# Side-chain replacements in a nanobody modelled against glutathione S-transferase GST-6.0

The nanobody covers a largely hydrophobic surface of bacterial glutathione S-transferase GST-6.0, formed by helices, a loop near the N terminus and the C-terminal tail. All structures and outcomes here come from computational prediction, and none is measured in an assay.

Target sequence: MMKLYYAPGACSLSPHIILRETGLDFSIVRVNIKEKTTETGENFLAINPKGQVPTLVLDDGEQLTEGAVIVQYIADQNPNRNLIALPGSMKRYHQLEALNFISTELHKNFTPLFAPGTPEEYKETVRAMLLKKFQYVDSILKNQPYFVNKSDFCVADAYLFTVTNWANFVGLDLSSLTHLKDYCEKIAKRPKVQEALAAEGLLKN

Starting nanobody: QLQLVESGGGLVQAGGSMRLSCAASRNIEFMTIGWHRQAPGKQRELVAKIAPAAIKYADSVKGRFTISRDNTKNTVYLQMNSLKVEDTAVYYCAARYAFGPKEYWGQGTQVTVSS

Residues are numbered sequentially along each chain, not by an antibody scheme. Each variant is made from, and compared with, the best design so far, called the template.

## 1. Positions 30 and 32

The binder's CDR1 receives valine in place of Phe30 and leucine in place of Thr32. Phe30 rests against target Pro8, Phe169 and Leu202, while Thr32 hydrogen-bonds to the backbone of target Asn168.

The pair makes predicted binding no different, and the template stays. Val30 reaches only Leu202, Leu32 trades the hydrogen bond for packing against Asn168, and binder Phe99 loses target Gly9. The new packing may offset these losses.

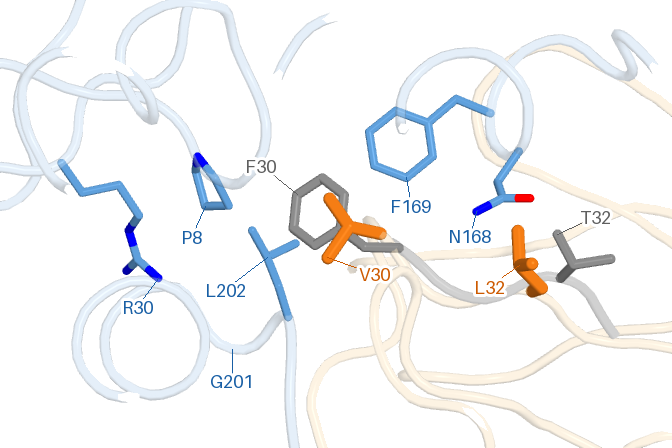
Valine in place of Phe30 and leucine in place of Thr32 near target Pro8, Asn168, Phe169 and Leu202, with old side chains gray, new ones orange and target residues blue. Only one of the repeated predictions is pictured each time, with dashes for its possible hydrogen bonds; the description keeps to bonds found in a majority of the models.

## 2. Position 30

This variant has arginine in place of Phe30, whose ring lies against target Pro8, Phe169 and Leu202.

The predicted effect on affinity is strongly detrimental, and Phe30 is retained. No reliable bound arrangement emerges, plausibly because a charged group is costly to bury among nonpolar residues.

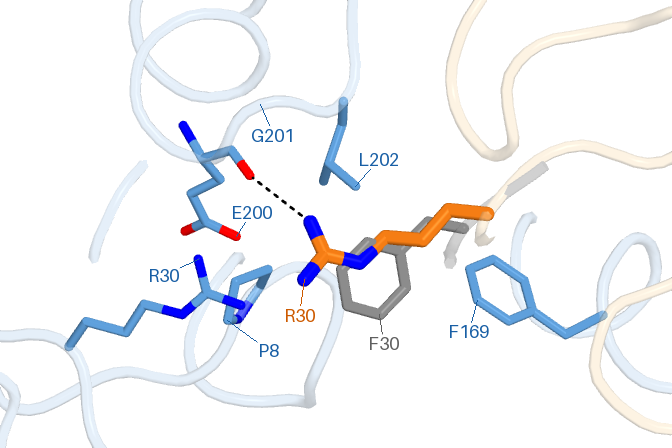
Arginine in place of binder Phe30, near target Pro8, Arg30, Phe169 and Leu202.

## 3. Positions 98 and 99

CDR3 takes histidine in place of both Ala98 and Phe99. Ala98 touches target Phe169 and hydrogen-bonds through its backbone to Asn168. Phe99 sits in a pocket lined by target Gly9, Leu13, Phe161, Asn165, Phe169, Leu197 and Leu202.

What these replacements do is sharply reduce predicted binding, so neither is kept. The binder cannot be placed with confidence. Histidine is probably too polar for the pocket, although crowding at position 98 could contribute.

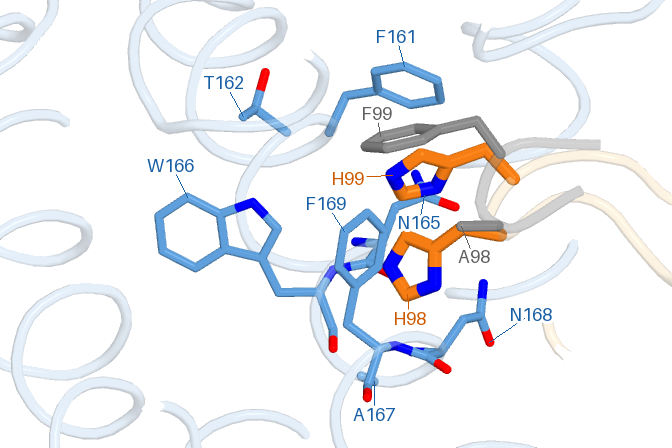
Histidine in place of Ala98 and Phe99, laid onto the template's pose beside target Phe161, Asn165, Asn168 and Phe169.

## 4. Positions 53, 96 and 101

The variant carries phenylalanine in place of Ala53, lysine in place of Arg96 and threonine in place of Pro101. Ala53, in CDR2, touches target Phe114 and Val170 and shares a backbone-to-backbone hydrogen bond with Phe169. The other two, in CDR3, make no lasting target contact.

The expectation is that this set strengthens binding, and it becomes the template. Phe53 keeps the alanine's interactions and adds packing against Phe169, while Thr101 meets target Glu185. Fuller coverage of the hydrophobic patch is a plausible cause, but no replacement is isolated.

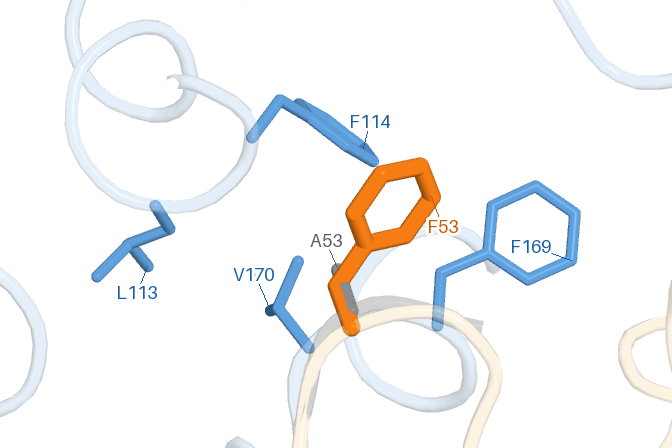
Phenylalanine in place of Ala53, with target Leu113, Phe114, Phe169 and Val170.

## 5. Positions 98 and 99

Histidine in place of both Ala98 and Phe99 is now tested on the template containing Phe53. Ala98 adjoins target Asn168 and Phe169, and Phe99 occupies the neighbouring pocket.

The computed binding outlook is strongly negative, and the template stands. Again no dependable pose is found, suggesting that the gains elsewhere cannot compensate for disturbing this part of CDR3.

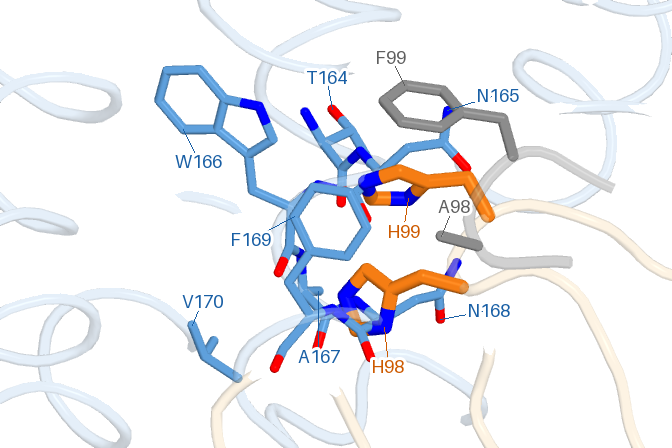
Histidine in place of Ala98 and Phe99, superimposed on the template's pose near target Asn165, Trp166, Asn168 and Phe169.

## 6. Position 104

Here histidine stands in place of Tyr104, a CDR3 residue that only grazes target Lys204.

The replacement is predicted to make the binder neither tighter nor looser than the template, and it is not adopted. His104 has no persistent target contact, so the lost touch probably matters little.

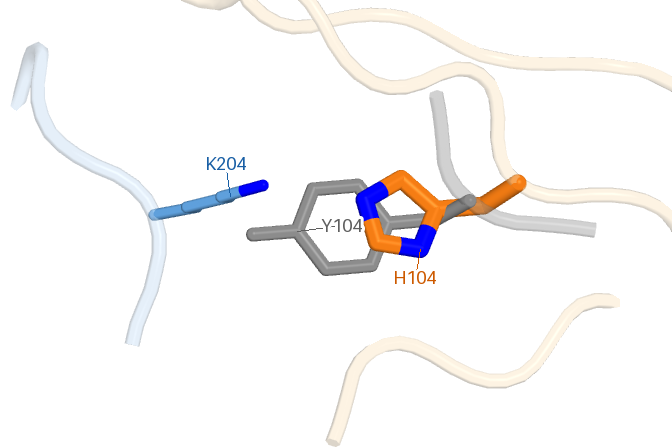
Histidine in place of Tyr104, with target Lys204.

## 7. Positions 30, 54 and 101

This variant combines tyrosine in place of Phe30, arginine in place of Ala54 and aspartate in place of Thr101. On the target, Phe30 contacts Pro8, Phe169 and Leu202, Ala54 contacts Val170, and Thr101 contacts Glu185.

The combination makes predicted binding much weaker and is discarded. Without a trustworthy pose, the cause is uncertain. A buried hydroxyl, a bulky charge beside Val170 and repulsion from Glu185 are all candidates.

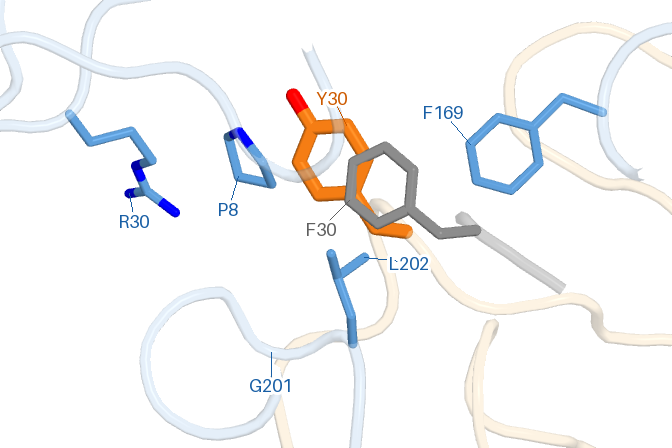
Tyrosine in place of Phe30, near target Pro8, Phe169 and Leu202.

## 8. Positions 30, 96 and 99

The replacements are tyrosine in place of Phe30, glutamine in place of Lys96 and aspartate in place of Phe99. Phe30 covers target Pro8, Phe169 and Leu202, Lys96 has no stable partner on the target, and Phe99 fills the pocket.

The expected effect on affinity is severely detrimental, and the template is unchanged. The complex cannot be modelled reliably. A carboxylate in the mostly nonpolar pocket is a likely liability, though the other replacements may share responsibility.

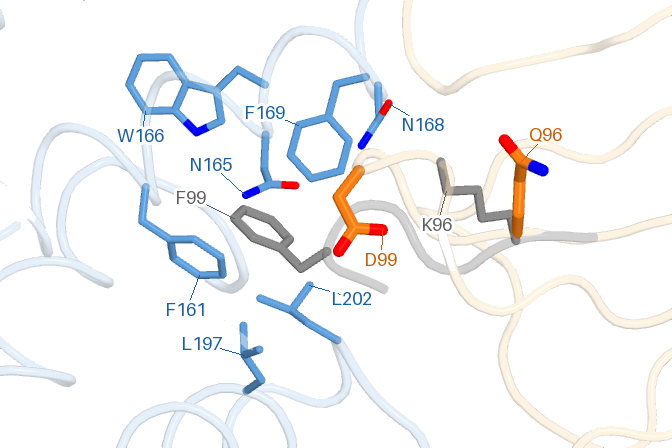
Aspartate in place of Phe99 and glutamine in place of Lys96, laid onto the template's pose with target Phe161, Phe169, Leu197 and Leu202.

## 9. Positions 32 and 98

The binder takes leucine in place of Thr32 and valine in place of Ala98. Both original residues hydrogen-bond with target Asn168, and Ala98 also touches Phe169.

What the pair does is boost predicted binding, and both enter the template. Val98 preserves the backbone hydrogen bond and the Phe169 contact while adding packing against Asn168, which Leu32 merely brushes. A closer fit at position 98 may explain the gain, but valine is not tested alone.

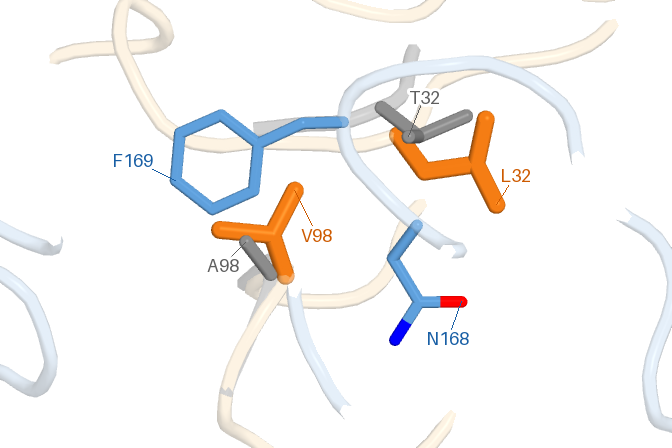
Valine in place of Ala98 and leucine in place of Thr32, beside target Asn168 and Phe169.

## 10. Positions 52, 54 and 98

This variant has isoleucine in place of Pro52, serine in place of Ala54 and leucine in place of Val98. Pro52 lies against target Phe169, Ala54 against Val170, and Val98 against Asn168 and Phe169.

The prediction is that the set greatly weakens binding, so it is dropped. Leu98 keeps the valine's interactions, and Ser54 adds a hydrogen bond to the backbone of target Gly171. However, Ile52 scarcely reaches Phe169, and binder Phe30 loses that ring altogether. Looser packing around Phe169 appears to outweigh the new bond.

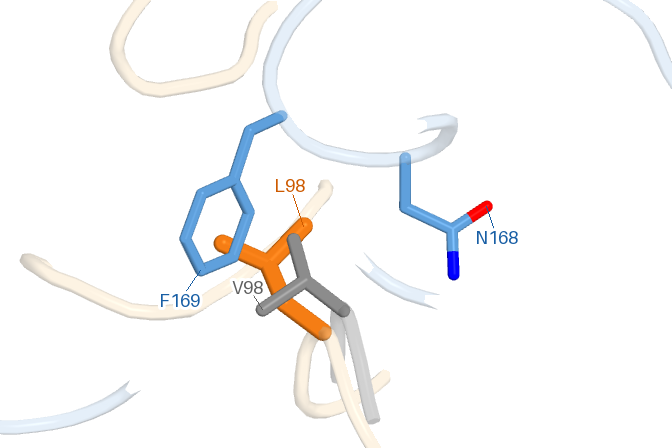
Leucine in place of Val98, with target Asn168 and Phe169.

## 11. Position 30

Glutamine is introduced in place of Phe30, which spans target Pro8, Phe169 and Leu202.

The modelled binding outlook is markedly negative, and Phe30 remains. Gln30 retains only Phe169. As with arginine, a polar side chain seems a poor match for this nonpolar patch.

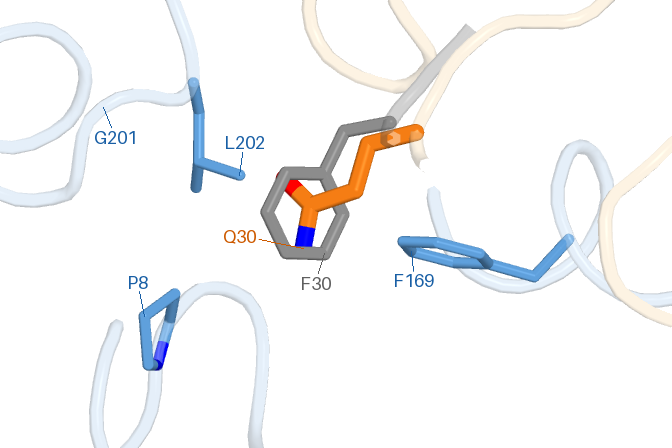
Glutamine in place of Phe30, near target Pro8, Phe169, Gly201 and Leu202.

## 12. Position 104

The variant carries aspartate in place of Tyr104, which has no sustained target contact in the current template.

The binder is expected to be neither tighter nor looser, and tyrosine is kept. Asp104 also fails to engage the target, consistent with a peripheral position that tolerates varied chemistry.

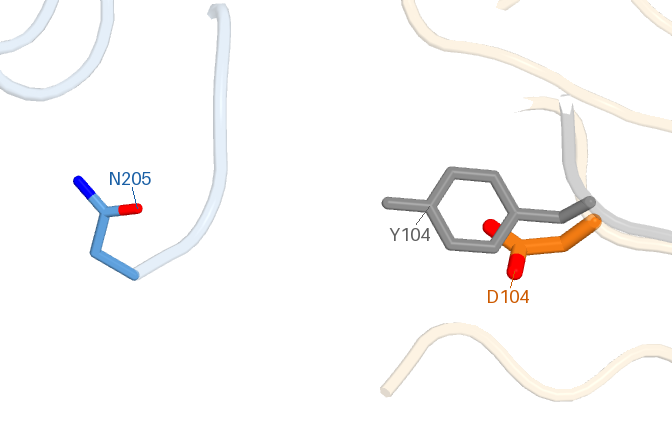
Aspartate in place of Tyr104, with target Asn205.

## 13. Positions 53 and 99

Histidine in place of Phe53 accompanies methionine in place of Phe99. Phe53 covers target Phe114, Phe169 and Val170, while Phe99 reaches through the pocket to target Gly9 and Phe161.

Together they make predicted binding weaker, and neither is carried forward. His53 keeps the same partners, whereas Met99 stays in the pocket but loses Gly9 and Phe161. Incomplete filling of the pocket, a more polar ring at position 53, or both may be responsible.

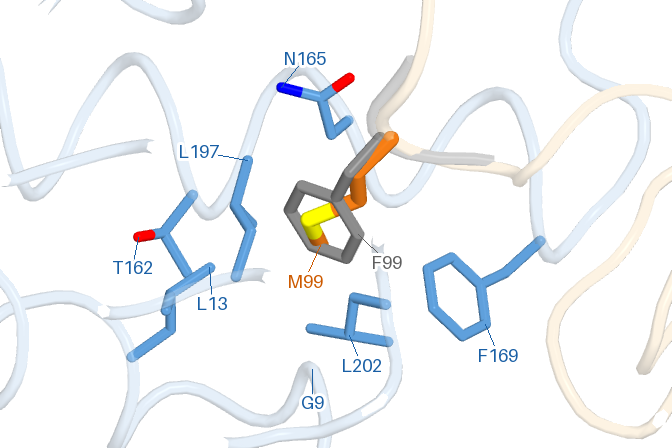
Methionine in place of Phe99, among target Gly9, Leu13, Asn165, Phe169, Leu197 and Leu202.

## 14. Positions 30 and 53

The binder receives leucine in place of Phe30 and tyrosine in place of Phe53. Both original rings touch target Phe169, with Phe30 also meeting Pro8 and Leu202, and Phe53 meeting Phe114 and Val170.

The computed effect on affinity is detrimental, and both phenylalanines stay. Leu30 loses Pro8, while Tyr53 preserves the existing contacts. Because variant 1 loses Pro8 without a net penalty, contacts alone do not explain the result. The added hydroxyl may carry a cost.

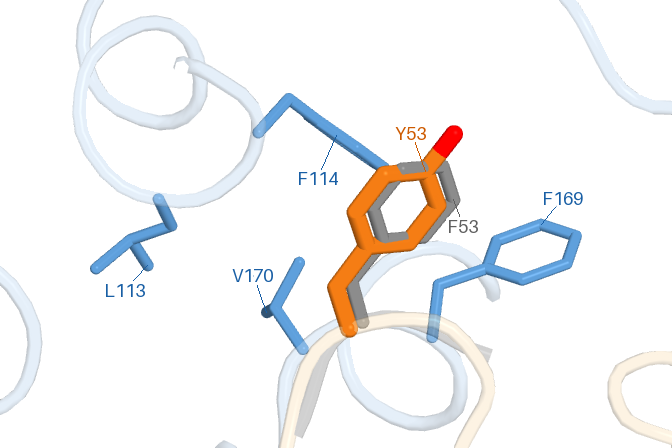
Tyrosine in place of Phe53, beside target Leu113, Phe114, Phe169 and Val170.

## 15. Position 100

CDR3 takes leucine in place of Gly100, which makes no consistent contact with the target.

The replacement is predicted to make a tighter binder, and it joins the template. Leu100 lies against Leu203 in the target's tail, and binder Phe99 gains target Thr162. The leucine probably buries more nonpolar surface and may help seat its neighbour in the pocket.

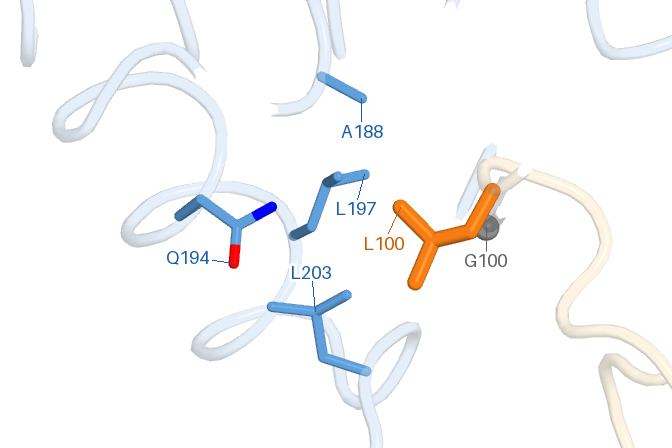
Leucine in place of Gly100, with target Ala188, Gln194, Leu197 and Leu203.

## The resulting design and the target's preferences

The best design overall is variant 15, which is predicted to bind far better than the starting nanobody. It carries Leu32, Phe53, Lys96, Val98, Leu100 and Thr101, and its interface is modelled with confidence.

Final sequence: QLQLVESGGGLVQAGGSMRLSCAASRNIEFMLIGWHRQAPGKQRELVAKIAPFAIKYADSVKGRFTISRDNTKNTVYLQMNSLKVEDTAVYYCAAKYVFLTKEYWGQGTQVTVSS

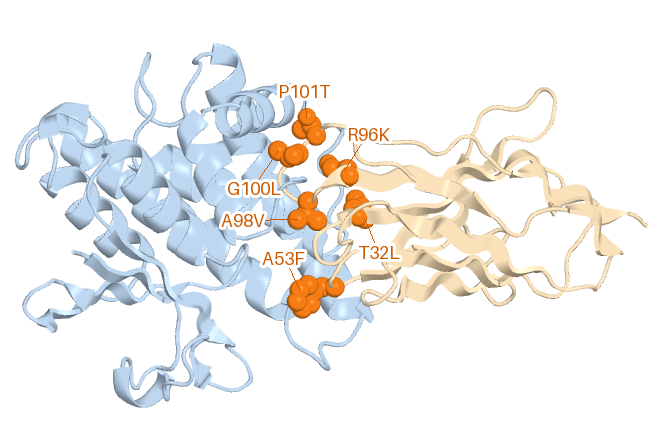
The whole final complex, with the target pale blue, the binder pale orange and side chains that differ from the start as orange spheres.

The predictions favor a binder that surrounds target Phe169 with nonpolar side chains from all three CDRs. Phenylalanine is the preferred residue among those tried at binder position 99, in the pocket, and at position 53, over target Phe114 and Val170. It also suits position 30, although valine is tolerated there alongside Leu32. Compact Ala51, Pro52, Ala54 and Val98 complete the binder's packing, and Leu100 extends it to the target's tail. Backbone hydrogen bonds join binder positions 53 and 98 to target Phe169 and Asn168, respectively.

Binder position 104 appears permissive, and Leu32, Lys96 and Thr101 make no firm contact in the final model, so their individual value is unknown. The predictions argue against polar or charged residues at position 30 and, on the evidence of combined replacements, at position 99. They also disfavor changes that loosen packing around target Phe169, even when a hydrogen bond is gained nearby.